# Mutations in a minibinder against a DUF371 domain-containing protein

The target was a DUF371 domain-containing protein from Thermoprotei.

Target sequence: MVRVVIDRIRAWGHVNVRARHRTTIEITRDDYLTPRGDCIIGIKADKGLSGISPELKEIIKKDGSIVIAMFVVDDYLDYVVGMGSSKLTLGNDNKLIIRRSNYIDDATLMIRANKAAIDIDRRLIDRLKKESPLTVYIIGVDLEQDRTVEGDGT

Starting binder sequence: QKKKKKLKKLKKIFKFFEKYSGGRSSKTGRKIFRALSKILNEVYGDDDNPKYGGALFLIFADIEKKLKKDKDNYKKDDDDDKYDRKYDQ

Predicted structure:
Amino acid sequence: MVRVVIDRIRAWGHVNVRARHRTTIEITRDDYLTPRGDCIIGIKADKGLSGISPELKEIIKKDGSIVIAMFVVDDYLDYVVGMGSSKLTLGNDNKLIIRRSNYIDDATLMIRANKAAIDIDRRLIDRLKKESPLTVYIIGVDLEQDRTVEGDGT
Amino acid sequence: QKKKKKLKKLKKIFKFFEKYSGGRSSKTGRKIFRALSKILNEVYGDDDNPKYGGALFLIFADIEKKLKKDKDNYKKDDDDDKYDRKYDQ
Repeated sequence: MVRVVIDRIRAWGHVNVRARHRTTIEITRDDYLTPRGDCIIGIKADKGLSGISPELKEIIKKDGSIVIAMFVVDDYLDYVVGMGSSKLTLGNDNKLIIRRSNYIDDATLMIRANKAAIDIDRRLIDRLKKESPLTVYIIGVDLEQDRTVEGDGT
Repeated sequence: QKKKKKLKKLKKIFKFFEKYSGGRSSKTGRKIFRALSKILNEVYGDDDNPKYGGALFLIFADIEKKLKKDKDNYKKDDDDDKYDRKYDQ
């Protein structure tokens, strides 16, 4: 009935992480970041949005699904909660973007997010400025109550 | 003490999903709890860390908030995303 699936992306901070963007958060495979990249909190990601598991994509593409991103650096943790959508393609090979609005492109992981880059714990951001490793856990929650499938990805 | 505080937080989490599922303990709450616990154990080592229970409660509270907005046919916040700066591109 309910399905919850986890995937993860490993990335790195950078001295130019500022995380002041008011509406988005971005993780990218690019190996560079300038101070103008206000939404980017992780670079050198080991995969882009298209590389997350097919099972997770299936959940995220459902209207009404919940999507959670958890950002971990050492023992610092912050998170973002938003929504999936049947309009998401999840096809970008290079990056993913968390959005507070309903705007969708091929890099959009979730819409109607409750946080943007400016809202992430500054202690975590300060660690990212020291080029610390970043792990991003992506959790998809399928709330479709009429389904009888009881998948458990342990 | 800390153990009693964690137990109270857990009871609140299950009560939320009980209400969402029509008065029964929800498989939804248990499955989300299991997934978050895997990650929180990796981050904090065990559930004795006060940050563990705090994070768990806050994430569940924000999930509840999203579900309430979706149920209430909440209007979009489209205008907030028009400002999207990328590095030099």

All structures and effects described here were predicted by computation, not measured by experiment.

## Binder helix 2

The first mutant carried K38E, at a binder lysine with no steady target contact. With it in the sequence, predicted affinity was far lower, and the starting design remained the current lead. E38 only grazed target I6, and binder D70 lost contact with target M83. These small changes did not explain so large a drop.

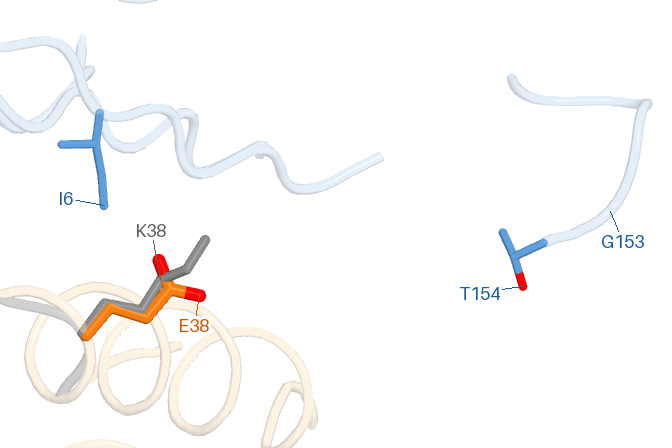
K38E with target I6, G153 and T154, showing the old side chain in gray, the new one in orange and target residues in blue. Only one of the repeated predictions is pictured each time, with dashes for its possible hydrogen bonds; the text follows the consensus of the predictions, so the two can differ.

K31V and V43R were tested together. K31 had lain against target V2 and V4 and hydrogen-bonded to the V2 backbone, while V43 had touched target V72, D75 and L77. Predicted affinity worsened sharply, and the binder could not be placed reliably. Lost reach at position 31 or charge in a largely nonpolar site at 43 could have been responsible.

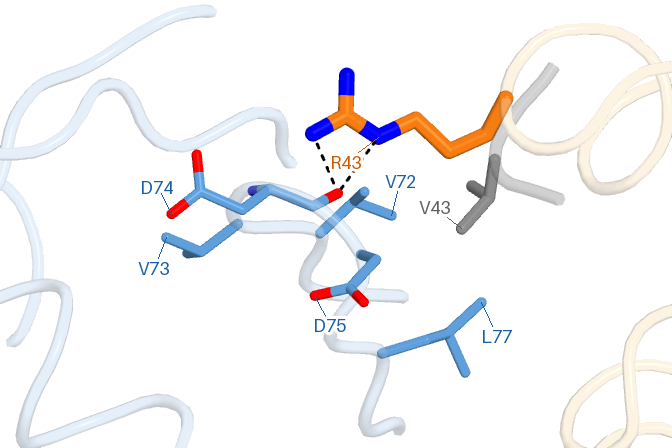
V43R with target V72, D74, D75 and L77.

V43K altered the same valine alone and was predicted to be strongly affinity-reducing. Again no dependable complex emerged. Together with the arginine mutant, this suggested that the site beside target V72 and L77 disfavored long, positive side chains, despite the nearby target D75.

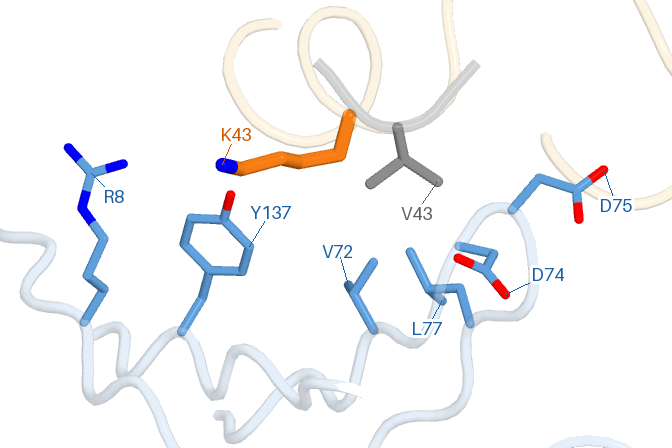
V43K laid onto the lead's pose, with target V72, D75 and L77.

## Helix 3 and the binder's tail

The next mutant combined K66P and Y83F. K66 had rested on target V81 and M83 and hydrogen-bonded to the backbone of target R112; binder Y83 had touched target H21. The pair greatly weakened predicted binding and left the binding mode uncertain. Proline cannot make lysine's hydrogen bond and probably disrupted helix 3, although its effect was not isolated.

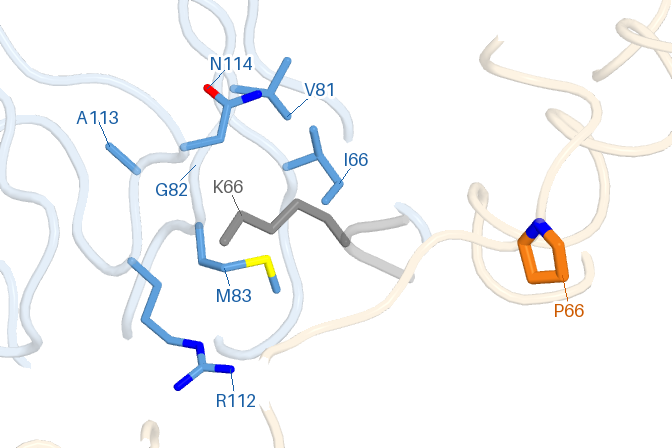
K66P laid onto the lead's pose, with target V81, M83 and R112.

D62V replaced an aspartate that lay against target Y79 and hydrogen-bonded to it and to target N114. As a result, much predicted affinity was lost, and no trustworthy arrangement was found. A valine side chain cannot form hydrogen bonds, so this polar anchor was probably important.

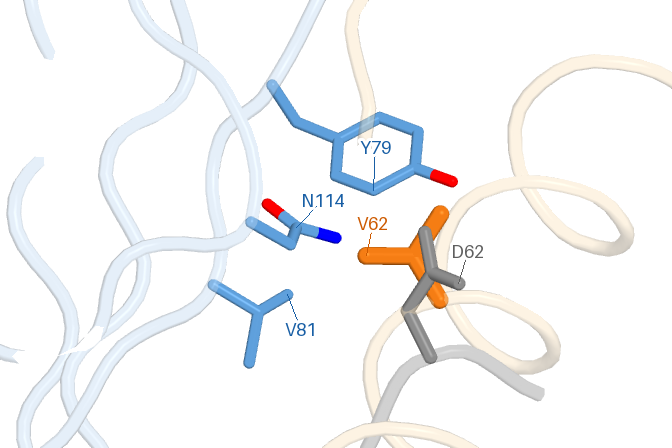
D62V laid onto the lead's pose, with target Y79, V81 and N114.

L36K was paired with D81K. L36 had lightly touched target M70 and I139, and D81 had met target Y103, formed a salt bridge with target R99 and hydrogen-bonded to target S101. With both lysines present, computed affinity was far lower and the binder's placement was unresolved. Either a charge near nonpolar residues or repulsion from R99 could have caused this.

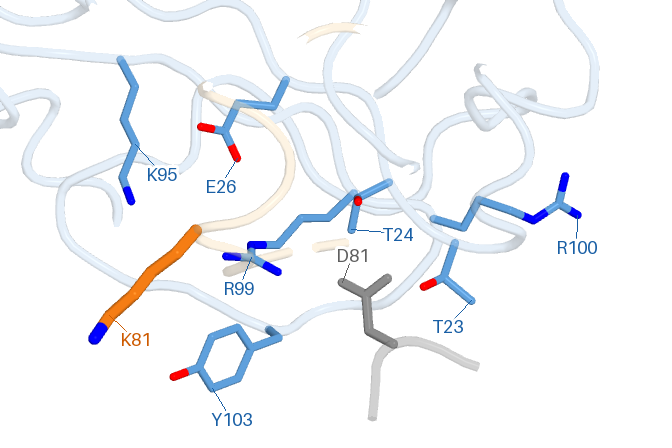
D81K laid onto the lead's pose, with target T23, R99 and Y103.

## The nonpolar face of helix 2

I39Y came with K51R. I39 had nestled among target I6, M70, Y137 and I139, whereas K51 had only brushed target D75. Predicted affinity worsened greatly, with no reliable model of the complex. A site closely fitted to isoleucine may have excluded tyrosine, though K51R could not be ruled out.

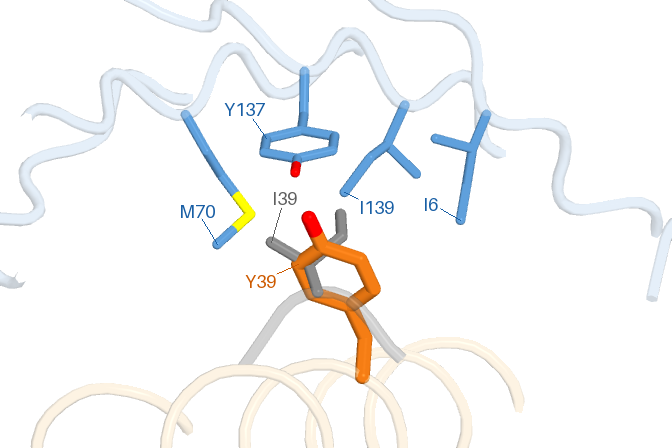
I39Y laid onto the lead's pose, with target I6, M70, Y137 and I139.

I32W and D78N changed an isoleucine resting on target V141 and a tail aspartate with marginal contact to target S101. This variant was predicted to be strongly affinity-reducing, and its position on the target was uncertain. Crowding by tryptophan was a plausible but unisolated cause.

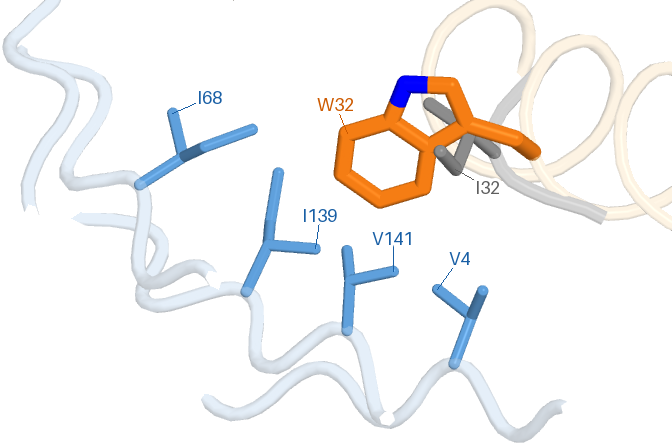
I32W with target V4, I68, I139 and V141.

## The end of helix 3

D70Y replaced an aspartate that touched target M83. It improved predicted binding and became the current lead. Y70 lay against both M83 and target G64, probably because an aromatic ring covered this surface better than a short, charged group. The binder shifted, and in its tail D81 lost contact with target Y103 and D84 lost a salt bridge to target R99.

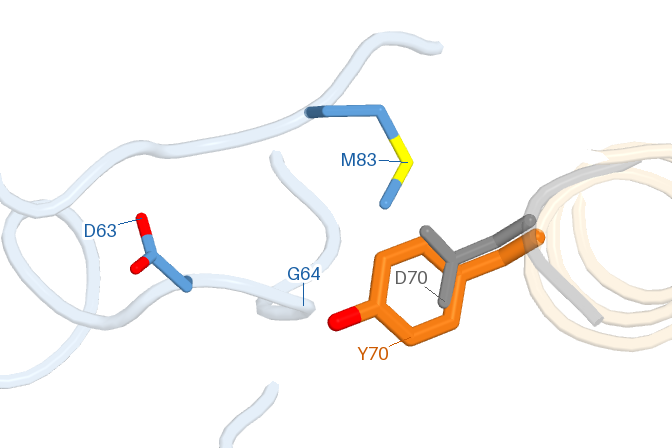
D70Y with target D63, G64 and M83.

## Helix 2 and the flanking regions

S25F changed a loop serine with no steady target contact. Predicted affinity was essentially neither gained nor lost, so the lead was kept. F25 found no partner either, although the binder moved and its D78 gained a salt bridge to target R112.

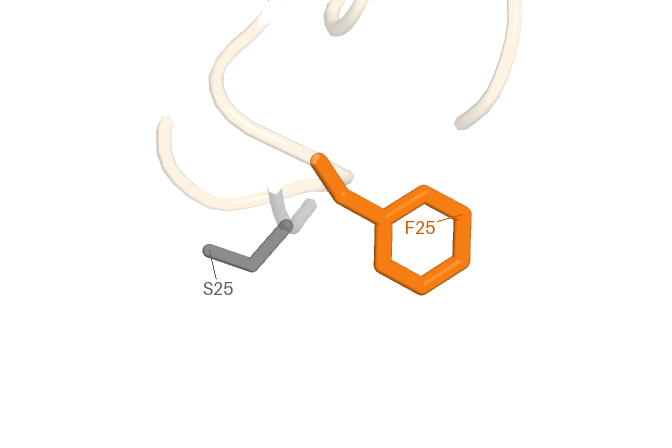
S25F, with no target residue close enough to be drawn.

I39L altered the isoleucine among target I6, M70, Y137 and I139. With leucine there, predicted affinity was far lower and the complex could not be modelled with confidence. Leucine matches isoleucine in size and hydrophobicity but branches differently, so the site appeared to select for shape, consistent with the tyrosine mutant.

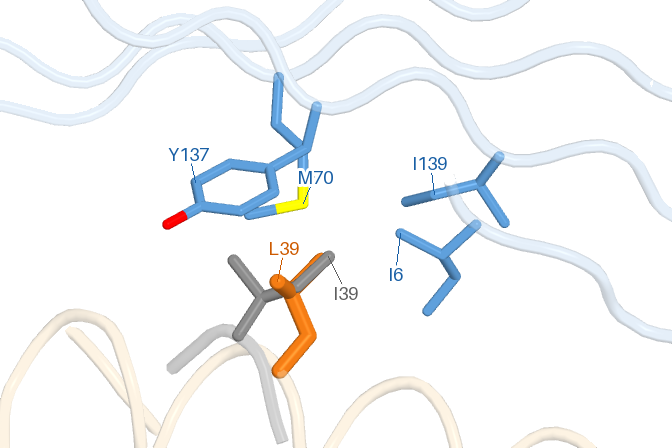
I39L with target I6, M70, Y137 and I139.

S21G in helix 1 was combined with D80E in the tail; neither original residue held a steady target contact in the current lead. Predicted affinity was roughly maintained, and neither mutation was kept. The binder shifted and its D81 gained contact with target S101, but both new residues stayed unengaged, which probably explained the tolerance.

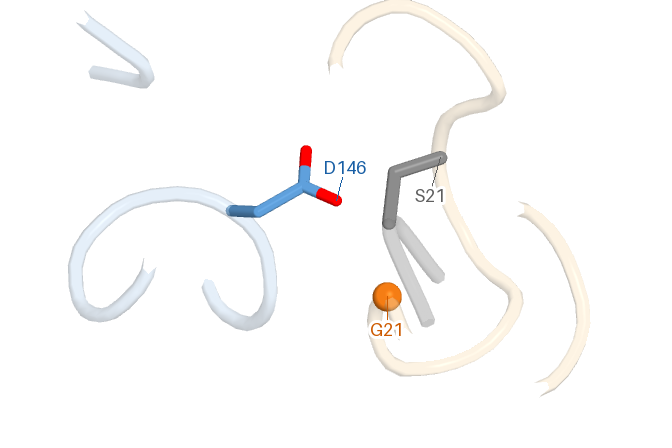
S21G with target D146.

R24K changed a loop arginine that skimmed target E150. It was predicted to be about affinity-neutral and was not kept. K24 made no steady contact, suggesting that the original one had contributed little.

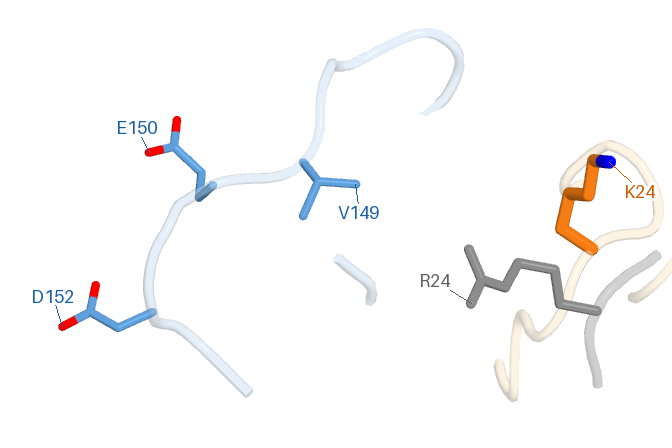
R24K with target V149, E150 and D152.

## The strand around target L77 and Y79, and the periphery

A55I and L58N were introduced together in helix 3. A55 had scarcely reached target L77, while L58 had lain against target Y79 and hydrogen-bonded to it through the backbone. The pair improved predicted binding and, added to D70Y, formed the new lead. I55 now sat firmly against L77, and N58 kept both interactions with Y79. As the binder shifted, its F17 gained contact with target L143, and its Y44 hydrogen-bonded to the backbone of target D75. Fuller coverage of L77 was a likely reason, but neither mutation was tested alone.

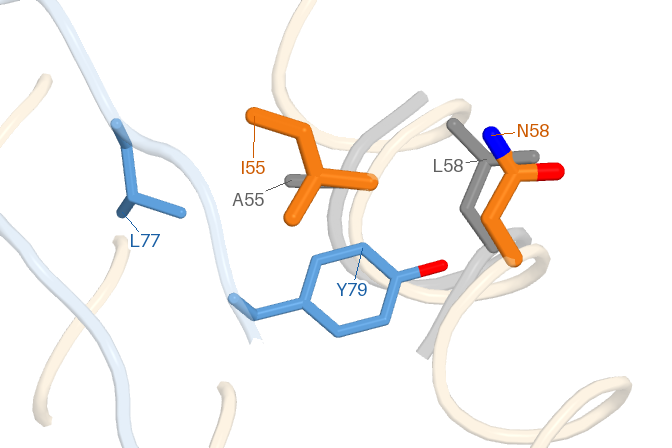
A55I and L58N with target L77 and Y79.

K69I and Y74F altered residues with no steady target contact in the current lead. As a result of the pair, predicted affinity was lost, and the lead stood. Neither new residue engaged the target, but the binder moved, separating its F17 from target L143 and its I59 from target M70. The effect therefore seemed indirect.

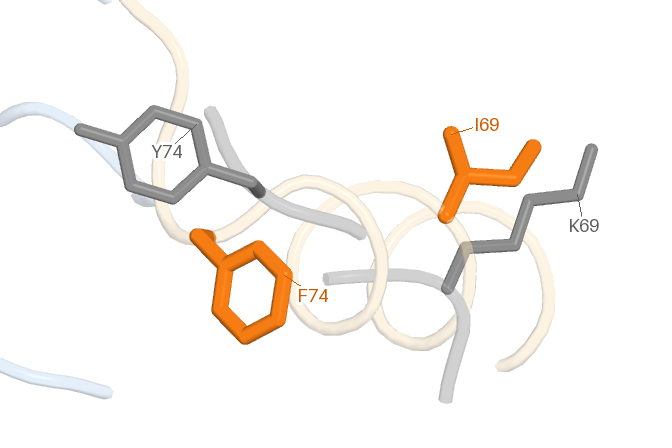
K69I and Y74F, with the lead laid onto the new pose and no target residue close enough to be drawn.

Y44F removed the hydroxyl from a tyrosine that touched target D75 and hydrogen-bonded to its backbone. With this mutation, computed affinity was lower. F44 only grazed target D75 and L77, while binder F17 and T28 lost target L143 and binder K31 lost target V4. The hydroxyl probably helped hold helix 2 in place.

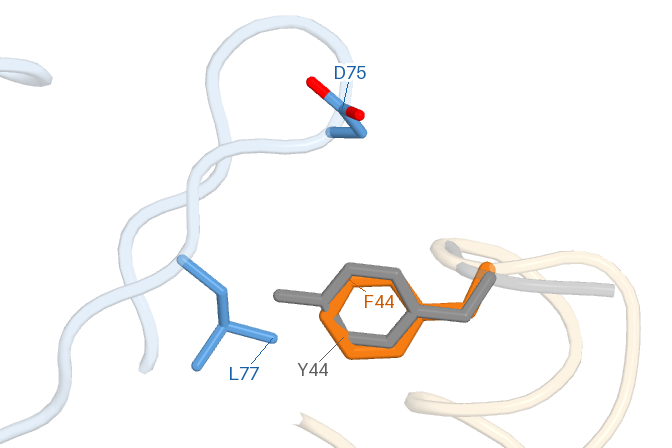
Y44F with target D75 and L77.

I59N was paired with K75R. I59 had lain against target M70 and Y79, and K75 had no steady contact. Predicted affinity worsened sharply, and no reliable placement was obtained. A polar amide in a nonpolar site was the likelier cause, though the mutations were not separated.

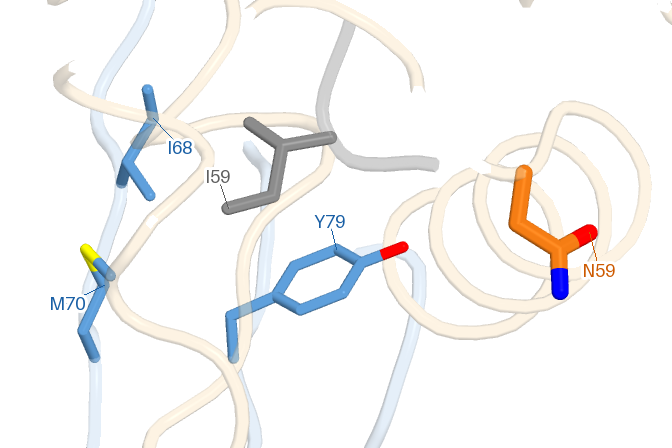
I59N laid onto the lead's pose, with target I68, M70 and Y79.

S25F was tested again on the current lead, where S25 still had no steady contact. Here it was predicted to be affinity-reducing and was not kept. F25 remained unengaged, but the binder shifted, and its F17, V43 and I59 lost target L143, L77 and M70, respectively. The mutation's effect thus appeared to depend on the rest of the design.

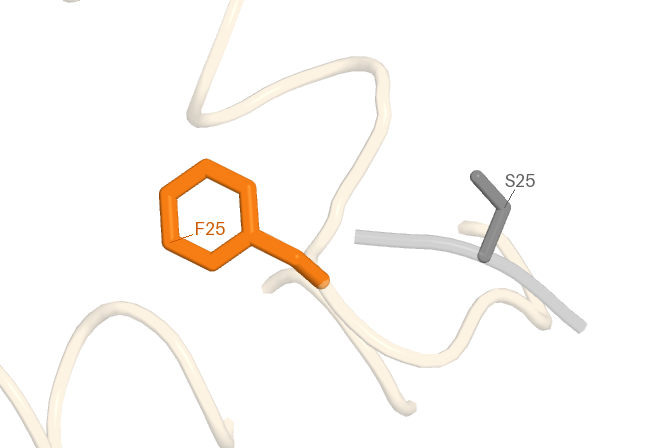
S25F, with the lead laid onto the new pose and no target residue close enough to be drawn.

## The overall interface

The best design carried A55I, L58N and D70Y. Its predicted binding was far better than the starting design's, and its interface was modelled with confidence.

Final binder sequence: QKKKKKLKKLKKIFKFFEKYSGGRSSKTGRKIFRALSKILNEVYGDDDNPKYGGILFNIFADIEKKLKKYKDNYKKDDDDDKYDRKYDQ

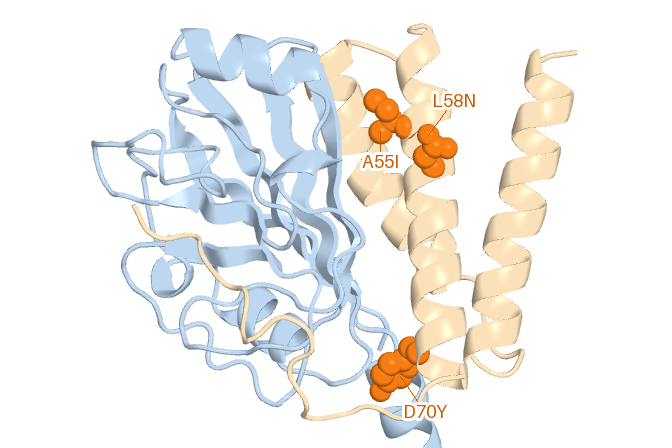
The final complex, with the target in pale blue, the binder in pale orange and side chains that differ from the start as orange spheres.

The predictions favored a binder that covered the target's nonpolar strands with closely fitted side chains from helices 2 and 3. Isoleucine at binder position 39, among target I6, M70, Y137 and I139, could not be exchanged even for leucine, and valine at 43 suited target V72 and L77. Binder I32, I55 and I59 extended this surface, although their mutations were only tested in pairs. Tyrosine was preferred to aspartate at 70, where it covered target M83 and, in the final model, hydrogen-bonded to the target G64 backbone.

Polar anchors were favored alongside this core: binder D62 for target Y79 and N114, and the Y44 hydroxyl for the target D75 backbone. Binder K31 and K66, which combined nonpolar contact with hydrogen bonds to the target backbone, also appeared worth keeping, on evidence from paired mutations.

The predictions argued against positive charge at 43, a change of shape at 39, removal of the polar anchors and glutamate at 38. Less directly, they disfavored proline in helix 3, bulk at 32 and polarity at 59. Positions outside the interface offered no predicted gain, and some mutations there shifted the binder at the expense of core contacts.